The starting design is a 73-residue, three-helix minibinder set against rhamnosyl O-methyltransferase from Sulfitobacter, or possibly one domain of that enzyme. Every structure and every change in binding described here is computed from predicted interfaces, and none is measured.

Target: MIRSFKTPFTRPQLGAYHHGVMQYHYRDVMCNKSPIDIALYLHLIHAVQPATFIEIGTKFGGSAMMFRDVVRMYDMQTQIVSIDRAPPDVDDRFDGIRFVAGDVMALEQTFEQNAMFDLPRPWILSEDSAHTFDACMAVLEFGAQHLRSGEYLIMEDSVLAELDLADRFDGGPSRALETYLTQHPDIYDIDKTYCDMFGVNATTNPNGYLRKR

Starting design: NKLREERLKEEAEFSVDFLVKNFPELAGGDADDPDDREKLIAFVTDIFKGAYGKNPKMLEMALQVLAEYRAKR

The predicted pose of the binder on its target:
């Protein structure tokens, strides 16, 4: 049994908060990412000093643009790679980001075909794609095999269960996290530094900040 | 391109589902009350315009999903 996924927010607070997340734009590009978690990524990126940041789930590229701007702000040479089944049409605003066509259910093939296993370490891997149980499990297994000790996997949107939205995702990220971490207790640590920075699981990614052992 | 349209439709359907479930807390109505249903439609329309307004193709698709939801009740 792993720790509770419960956030400290009331259901009305979560609803209002997520309402804002659904409309959030970063530099005029849709970026459906929680402000609390943007702050956690800022802290994590600085602390880890990743050589490569890999995002699964590009959508419109708003979060990729934000991550690129963060590493530039920190004067880091981090490579930003963003994977999606249907990468967006991009323009000059997205310079310095590598967009890769790939399927979350076929990450080994995607990494192989795009020479991504050779990307410099340390990695941060962020899963923000389909949010289905199977997709989340596939990313957890991929990270188990390919992340090095001390590298991170962030599993987005484990809050969906508390919002009563997980059923359409076959239990979604929280079910995947609970299942995988219970069955494989020696692979990842839930890093409470991030999950609990603003209160116990005060994040839209409760228990979703994982450090590879 | 068909894959992108299917994903956009799925996202819009998720957004409608979320907004319907949270309508009482966000807008003060009951999604099952016929009189409040039009308020819900207007509420979701405003959200879609804020979320997708800078992408006309995406906004059109989202409003189409909302129109389908409206027709099913």
């Amino acid at each position: 049994m792993i720790r509770s996924f419960k956030t400290p927010f009331t259901r009305p607070q979560l609803g209002a908060y997520h309402h804002g997340v659904m409309q959030y734009h970063y530099r005029d590009v849709m970026c459906n990412k929680s402000p609390i978690d943007i702050a956690l990524y800022l802290h994590l990126i600085h602390a880890v000093q990743p050589a490569t940041f890999i995002e699964i789930g590009t959508k419109f590229g708003g979060s990729a643009m934000m991550f690129r701007d963060v590493v530039r702000m920190y004067d880091m040479q981090t490579q930003i790679v963003s994977i999606d089944r249907a990468p967006p049409d991009v323009d000059d605003r997205f310079d310095g980001i590598r967009f890769v066509a790939g399927d979350v259910m076929a990450l080994e093939q995607t990494f192989e075909q795009n020479a991504m296993f050779d990307l410099p370490r340390p990695w941060i891997l962020s899963e923000d794609s389909a949010h289905t149980f199977d997709a989340c499990m596939a990313v957890l297994e991929f990270g188990a095999q390919h992340l090095r000790s001390g590298e991170y996997l962030i599993m987005e949107d484990s809050v969906l269960a508390e919002l009563d939205l997980a059923d359409r995702f076959d239990g979604g990220p929280s079910r995947a996290l609970e299942t995988y971490l219970t069955q494989h207790p020696d692979i990842y640590d839930i890093d409470k530094t991030y999950c609990d920075m603003f209160g116990v699981n005060a994040t839209t990614n409760p228990n979703g900040y994982l450090r590879k052992r | 391109n068909k894959l992108r349209e299917e994903r956009l439709k799925e996202e819009a359907e998720f957004s409608v589902d979320f907004l319907v479930k949270n309508f009482p807390e966000l807008a003060g109505g009951d999604a099952d009350d016929p009189d409040d249903r039009e308020k819900l439609i207007a509420f979701v329309t405003d959200i879609f315009k804020g979320a997708y307004g800078k992408n006309p193709k995406m906004l059109e698709m989202a409003l189409q999903v909302l129109a389908e939801y409206r027709a099913k009740r």

The binder's first helix supplies most of the contacts. Its F14 and F18 nestle into a largely hydrophobic patch that includes target M22, L160, L165 and F169, while its R7 and D17 form salt bridges with target D84 and R168. The second helix crosses target H19, Q23 and M30, and the following loop reaches target D28. All mutations are in the binder, and each variant is compared with the baseline, the best design so far.

Problem: Binder P24 has no steady contact, while A51 rests on target Q23 and makes a backbone hydrogen bond to target H25. What happens with P24K and A51K?

Solution: The variant ranks far worse, and no reliable bound arrangement emerges. Losing proline's rigidity may disturb the end of the first helix, but the two mutations cannot be judged separately.

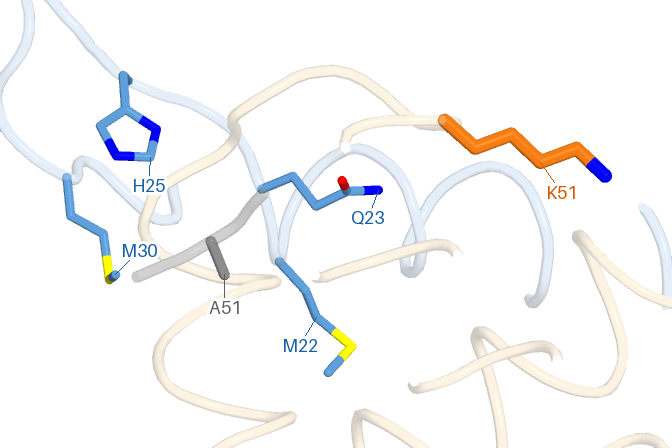
A51K near target M22, Q23, H25 and M30, with the variant laid onto the earlier design's pose, the old side chain gray, the new one orange and target residues blue. The close-ups each come from a single predicted structure, whose polar contacts are dashed; the text goes by what most predictions agree on, which may be fewer bonds.

Problem: Binder E25 lies against target P12, and D46 has no lasting partner. How do E25Y and D46E fare?

Solution: Predicted binding is much weaker. The binder's placement becomes uncertain, leaving no contacts to explain why.

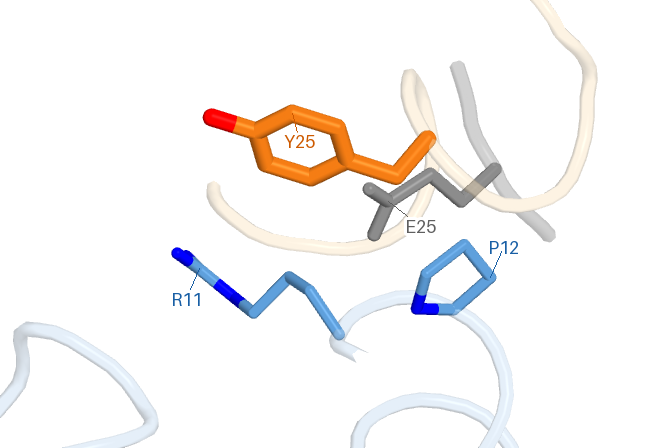
E25Y with target R11 and P12.

Problem: Binder L3 leans on target R85, and the loop residue N55 grazes target F60. What do L3T and N55W do?

Solution: This pair also ranks far worse, without a trustworthy complex. Threonine offers less nonpolar surface than leucine, and tryptophan may crowd the loop, so either could be responsible.

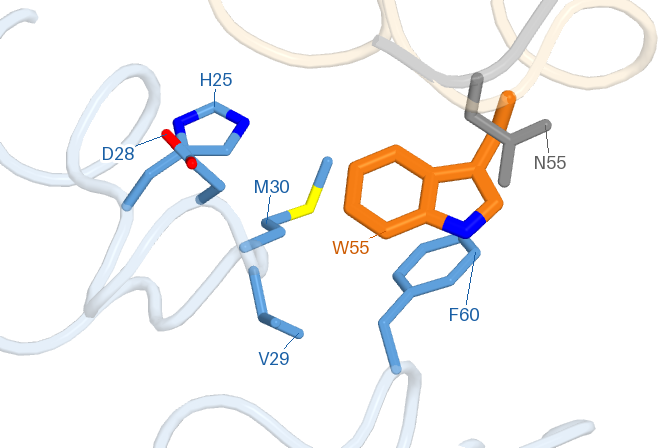
N55W with target H25, D28, M30 and F60.

Problem: Binder E13 and S15 only brush target R168 and M22, respectively. What follows from E13L and S15P?

Solution: Predicted binding is far weaker, and the binder finds no convincing position. Proline is the likelier cause, since it interrupts helical hydrogen bonding right beside binder F14.

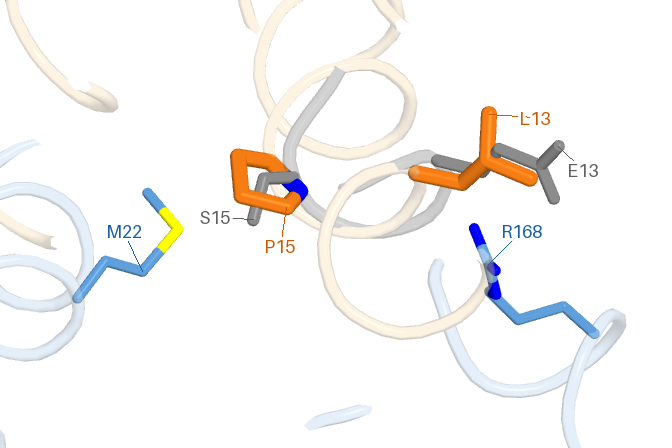
S15P and E13L with target M22 and R168.

Problem: Binder E25 still touches target P12, and A51 still meets target Q23 and H25. What if E25Y and A51K are combined?

Solution: The variant ranks better and becomes the baseline. Y25 lies against target R11 and P12, while K51 hydrogen-bonds to the backbone of target M22 and reaches target M30. Elsewhere, binder R4 gains a salt bridge with target D89, and binder K54 loses its bridge to target D28.

The larger side chains probably cover surface that was left open. Both appeared in earlier losing variants, so either P24K and D46E were the liabilities there, or these two help only together.

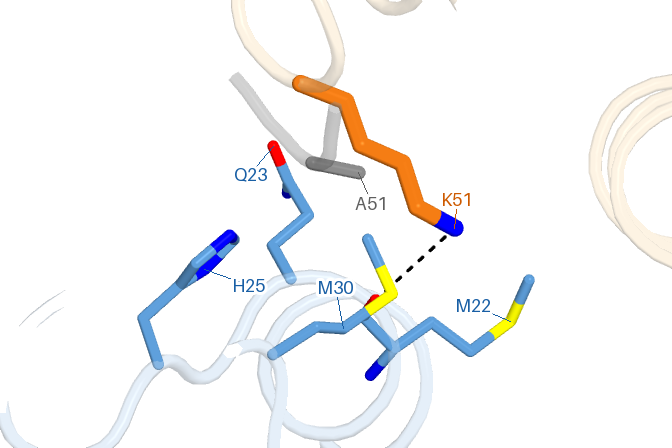
A51K with target M22, Q23, H25 and M30.

Problem: Binder R4 now hydrogen-bonds to the backbone of target P87 and pairs with target D89, while Y25 covers target R11 and P12. How do R4I and Y25E compare?

Solution: They rank far worse, with no dependable binding geometry. Isoleucine cannot make arginine's polar contacts and glutamate lacks tyrosine's broad face, so both may contribute.

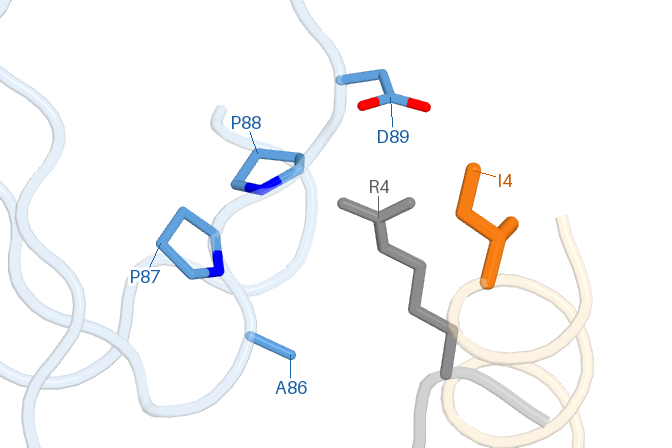
R4I with target A86, P87, P88 and D89.

Problem: Binder D17 touches target L165 and pairs with target R168, and Y52 rests on target M30. What is the effect of D17G and Y52L?

Solution: Predicted binding becomes much weaker, and the complex is poorly defined. Glycine removes the charge and tends to loosen a helix, while leucine gives up an aromatic ring. Either loss could matter.

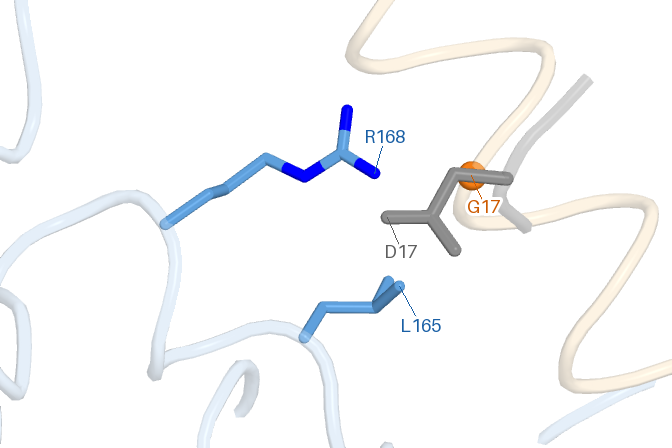
D17G with target L165 and R168.

Problem: Binder A27 has no steady contact, and I47 touches target H19. Where do A27E and I47F lead?

Solution: The variant ranks far better, and both mutations join the baseline. F47 spans target H19, M22 and Q23, and binder N22 and L26 settle against target G15. E27 still has no steady contact. The ring probably fills the space along this target helix more fully than isoleucine, although an indirect effect of E27 remains possible.

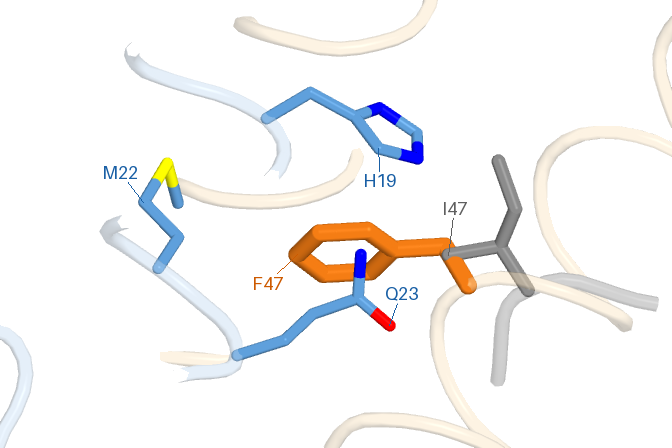
I47F with target H19, M22 and Q23.

Problem: Binder E11 hydrogen-bonds to target N32 and pairs with target K59. Binder D17 pairs with target R168, and K54 is again paired with target D28. What comes of E11D, D17E and K54R, which all preserve charge?

Solution: Predicted binding is stronger, and all three are carried forward. D11 keeps its salt bridge but lets go of target N32. E17 keeps its bridge and also lies along target R168. R54 retains target D28 and adds a hydrogen bond and packing with target H25. The new lengths and shapes may fit these partners better, though no single mutation can be credited.

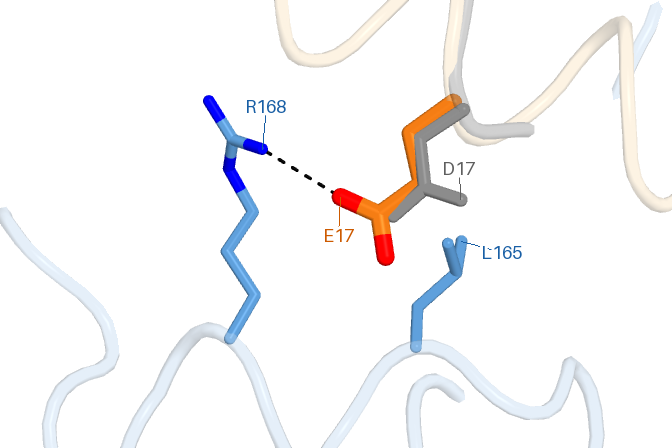
D17E with target L165 and R168.

Problem: Binder E13 skims target R168, and Y25 sits on target R11 and P12. How does the design respond to E13I and Y25R?

Solution: It ranks worse. I13 makes no steady contact. R25 gains a salt bridge with target D164 and a hydrogen bond to the backbone of target L163, but sits close to the positive target R11, which loses its hydrogen bond with binder N22. Repulsion and lost ring packing plausibly outweigh the new bonds.

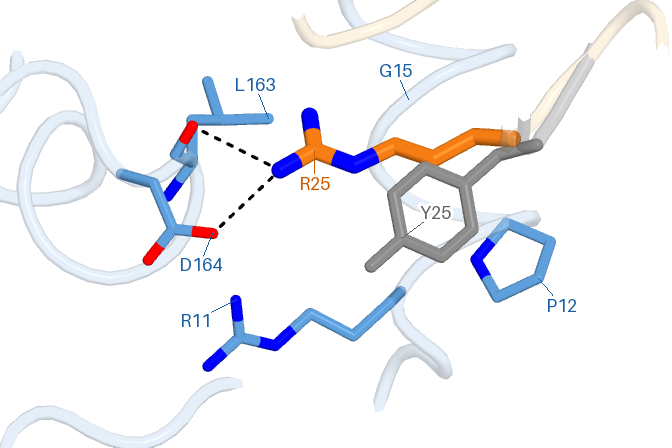
Y25R with target R11, P12, L163 and D164.

Problem: Binder L3 contacts target R85 and A86, and S15 grazes target M22. Binder K51 lies across target M22, Q23 and M30, with a backbone hydrogen bond to target H25. What about L3N, S15G and K51M?

Solution: Predicted binding is far weaker. N3 only brushes target R85, G15 still grazes target M22, and M51 keeps only target M30. Thinner packing at two sites, perhaps with a more flexible helix, probably accounts for the drop.

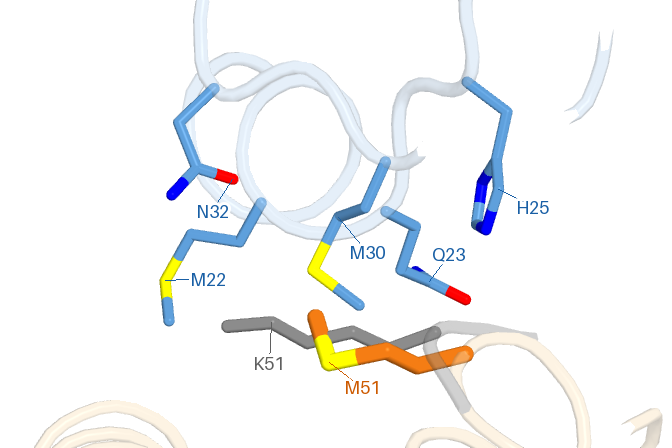
K51M with target M22, Q23, H25 and M30.

Problem: Binder L19 has only a glancing contact with target H19, while R54 engages target H25 and D28. What changes with L19S and R54K?

Solution: The ranking is about the same, and the baseline stays. S19 has no steady contact. K54 loses the hydrogen bond to target H25 but keeps the packing and salt bridge, suggesting that either positive residue can serve here.

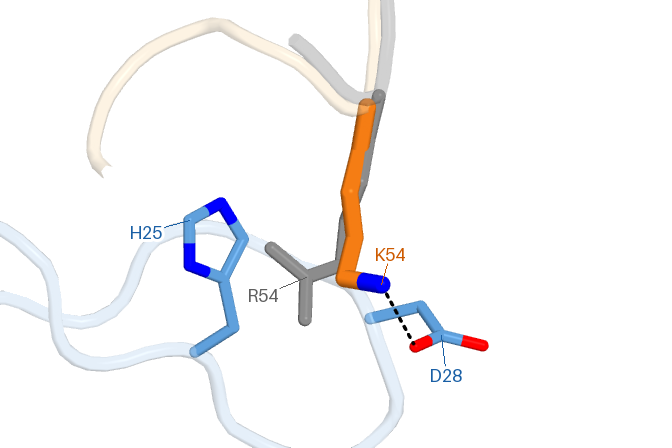
R54K with target H25 and D28.

Problem: Binder Y25 covers target R11 and P12, and F43 touches target H19. How do Y25Q and F43H perform?

Solution: This variant ranks worse. Q25 keeps the same neighbors, and H43 even adds a hydrogen bond to target H19, although binder N22 loses its packing on target G15. The contacts do not clearly explain the decline, but these polar side chains may bury less nonpolar surface.

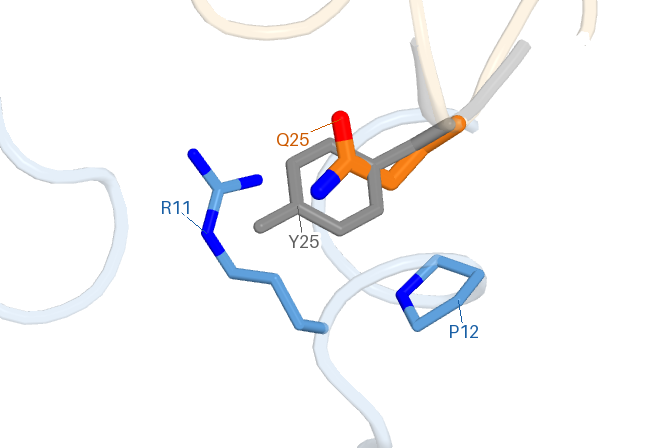
Y25Q with target R11 and P12.

Problem: Binder F47 spans target H19, M22 and Q23, and Y25 remains on target R11 and P12. What results from Y25G and F47Y?

Solution: Predicted binding is weaker. G25 has no steady contact. Y47 hydrogen-bonds to the backbone of target H19 but leaves target M22, and binder F43 loses target H19. Again, a new hydrogen bond seems not to repay lost packing.

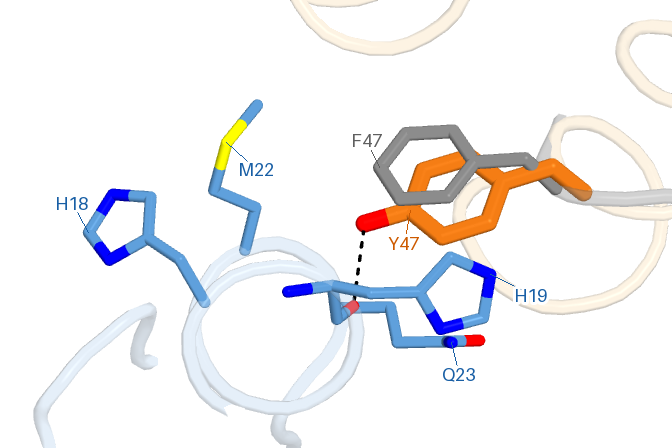
F47Y with target H18, H19, M22 and Q23.

Problem: Binder F14 sits among target M22, L160, L165, R168 and F169. Binder D46 has no steady partner, and G50 skims target Q23 and H25. What do F14W, D46N and G50K bring?

Solution: The design ranks worse. W14 keeps the same neighbors, N46 still lacks a partner, and K50 rests on target Q23. The contacts offer no clear cause, though tryptophan may fit the pocket less comfortably.

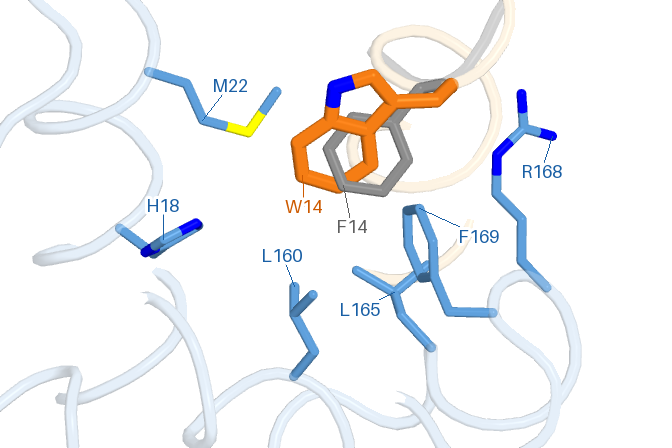
F14W with target M22, L160, L165, R168 and F169.

Problem: Binder F47 and K51 both touch target M22 and Q23, with F47 also on target H19 and K51 on target M30. What happens when F47I and K51A restore the starting residues?

Solution: Predicted binding is much weaker. Neither I47 nor A51 reaches target M22, A51 misses target M30, and binder F14 also loses target M22. Because E27 and Y25 remain, this supports a real contribution from the F47 and K51 pair, without dividing it between them.

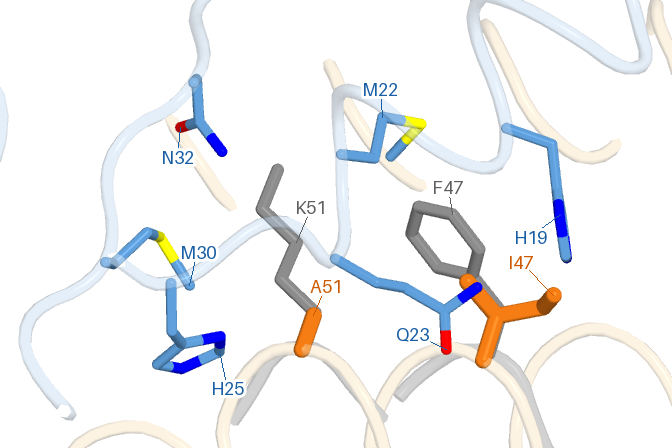
K51A and F47I with target H19, M22, Q23 and M30.

The best design overall carries E11D, D17E, E25Y, A27E, I47F, A51K and K54R. It ranks far better than the start, and its interface is predicted with confidence.

Final design: NKLREERLKEDAEFSVEFLVKNFPYLEGGDADDPDDREKLIAFVTDFFKGKYGRNPKMLEMALQVLAEYRAKR

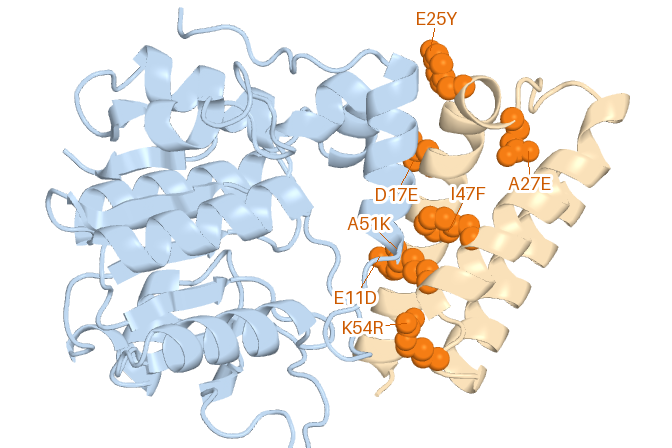
The final complex, with the target pale blue, the binder pale orange and side chains that differ from the start shown as orange spheres.

The predictions favor a binder that surrounds target M22 with large side chains: F14 and F18 from the first helix, and F47 and K51 from the second. Binder F14 and F18 also cover the patch around target L165, while F43 and L26 flank target H19. The favored binder residues at the margins are tyrosine at 25 against target R11 and P12, tyrosine at 52 against target M30, and leucine at 3 against target R85.

Around this core, the predictions favor complementary charges: acids at binder 11 and 17 for target K59 and R168, arginine at binder 7 for target D84, and arginine or lysine at binder 54 for target D28. They appear to disfavor proline or glycine within the first helix, a positive charge at binder 25, shrinking binder 47 and 51 together, and trading aromatic packing for a hydrogen bond. Since every variant changes several residues, these single-position preferences remain inferences.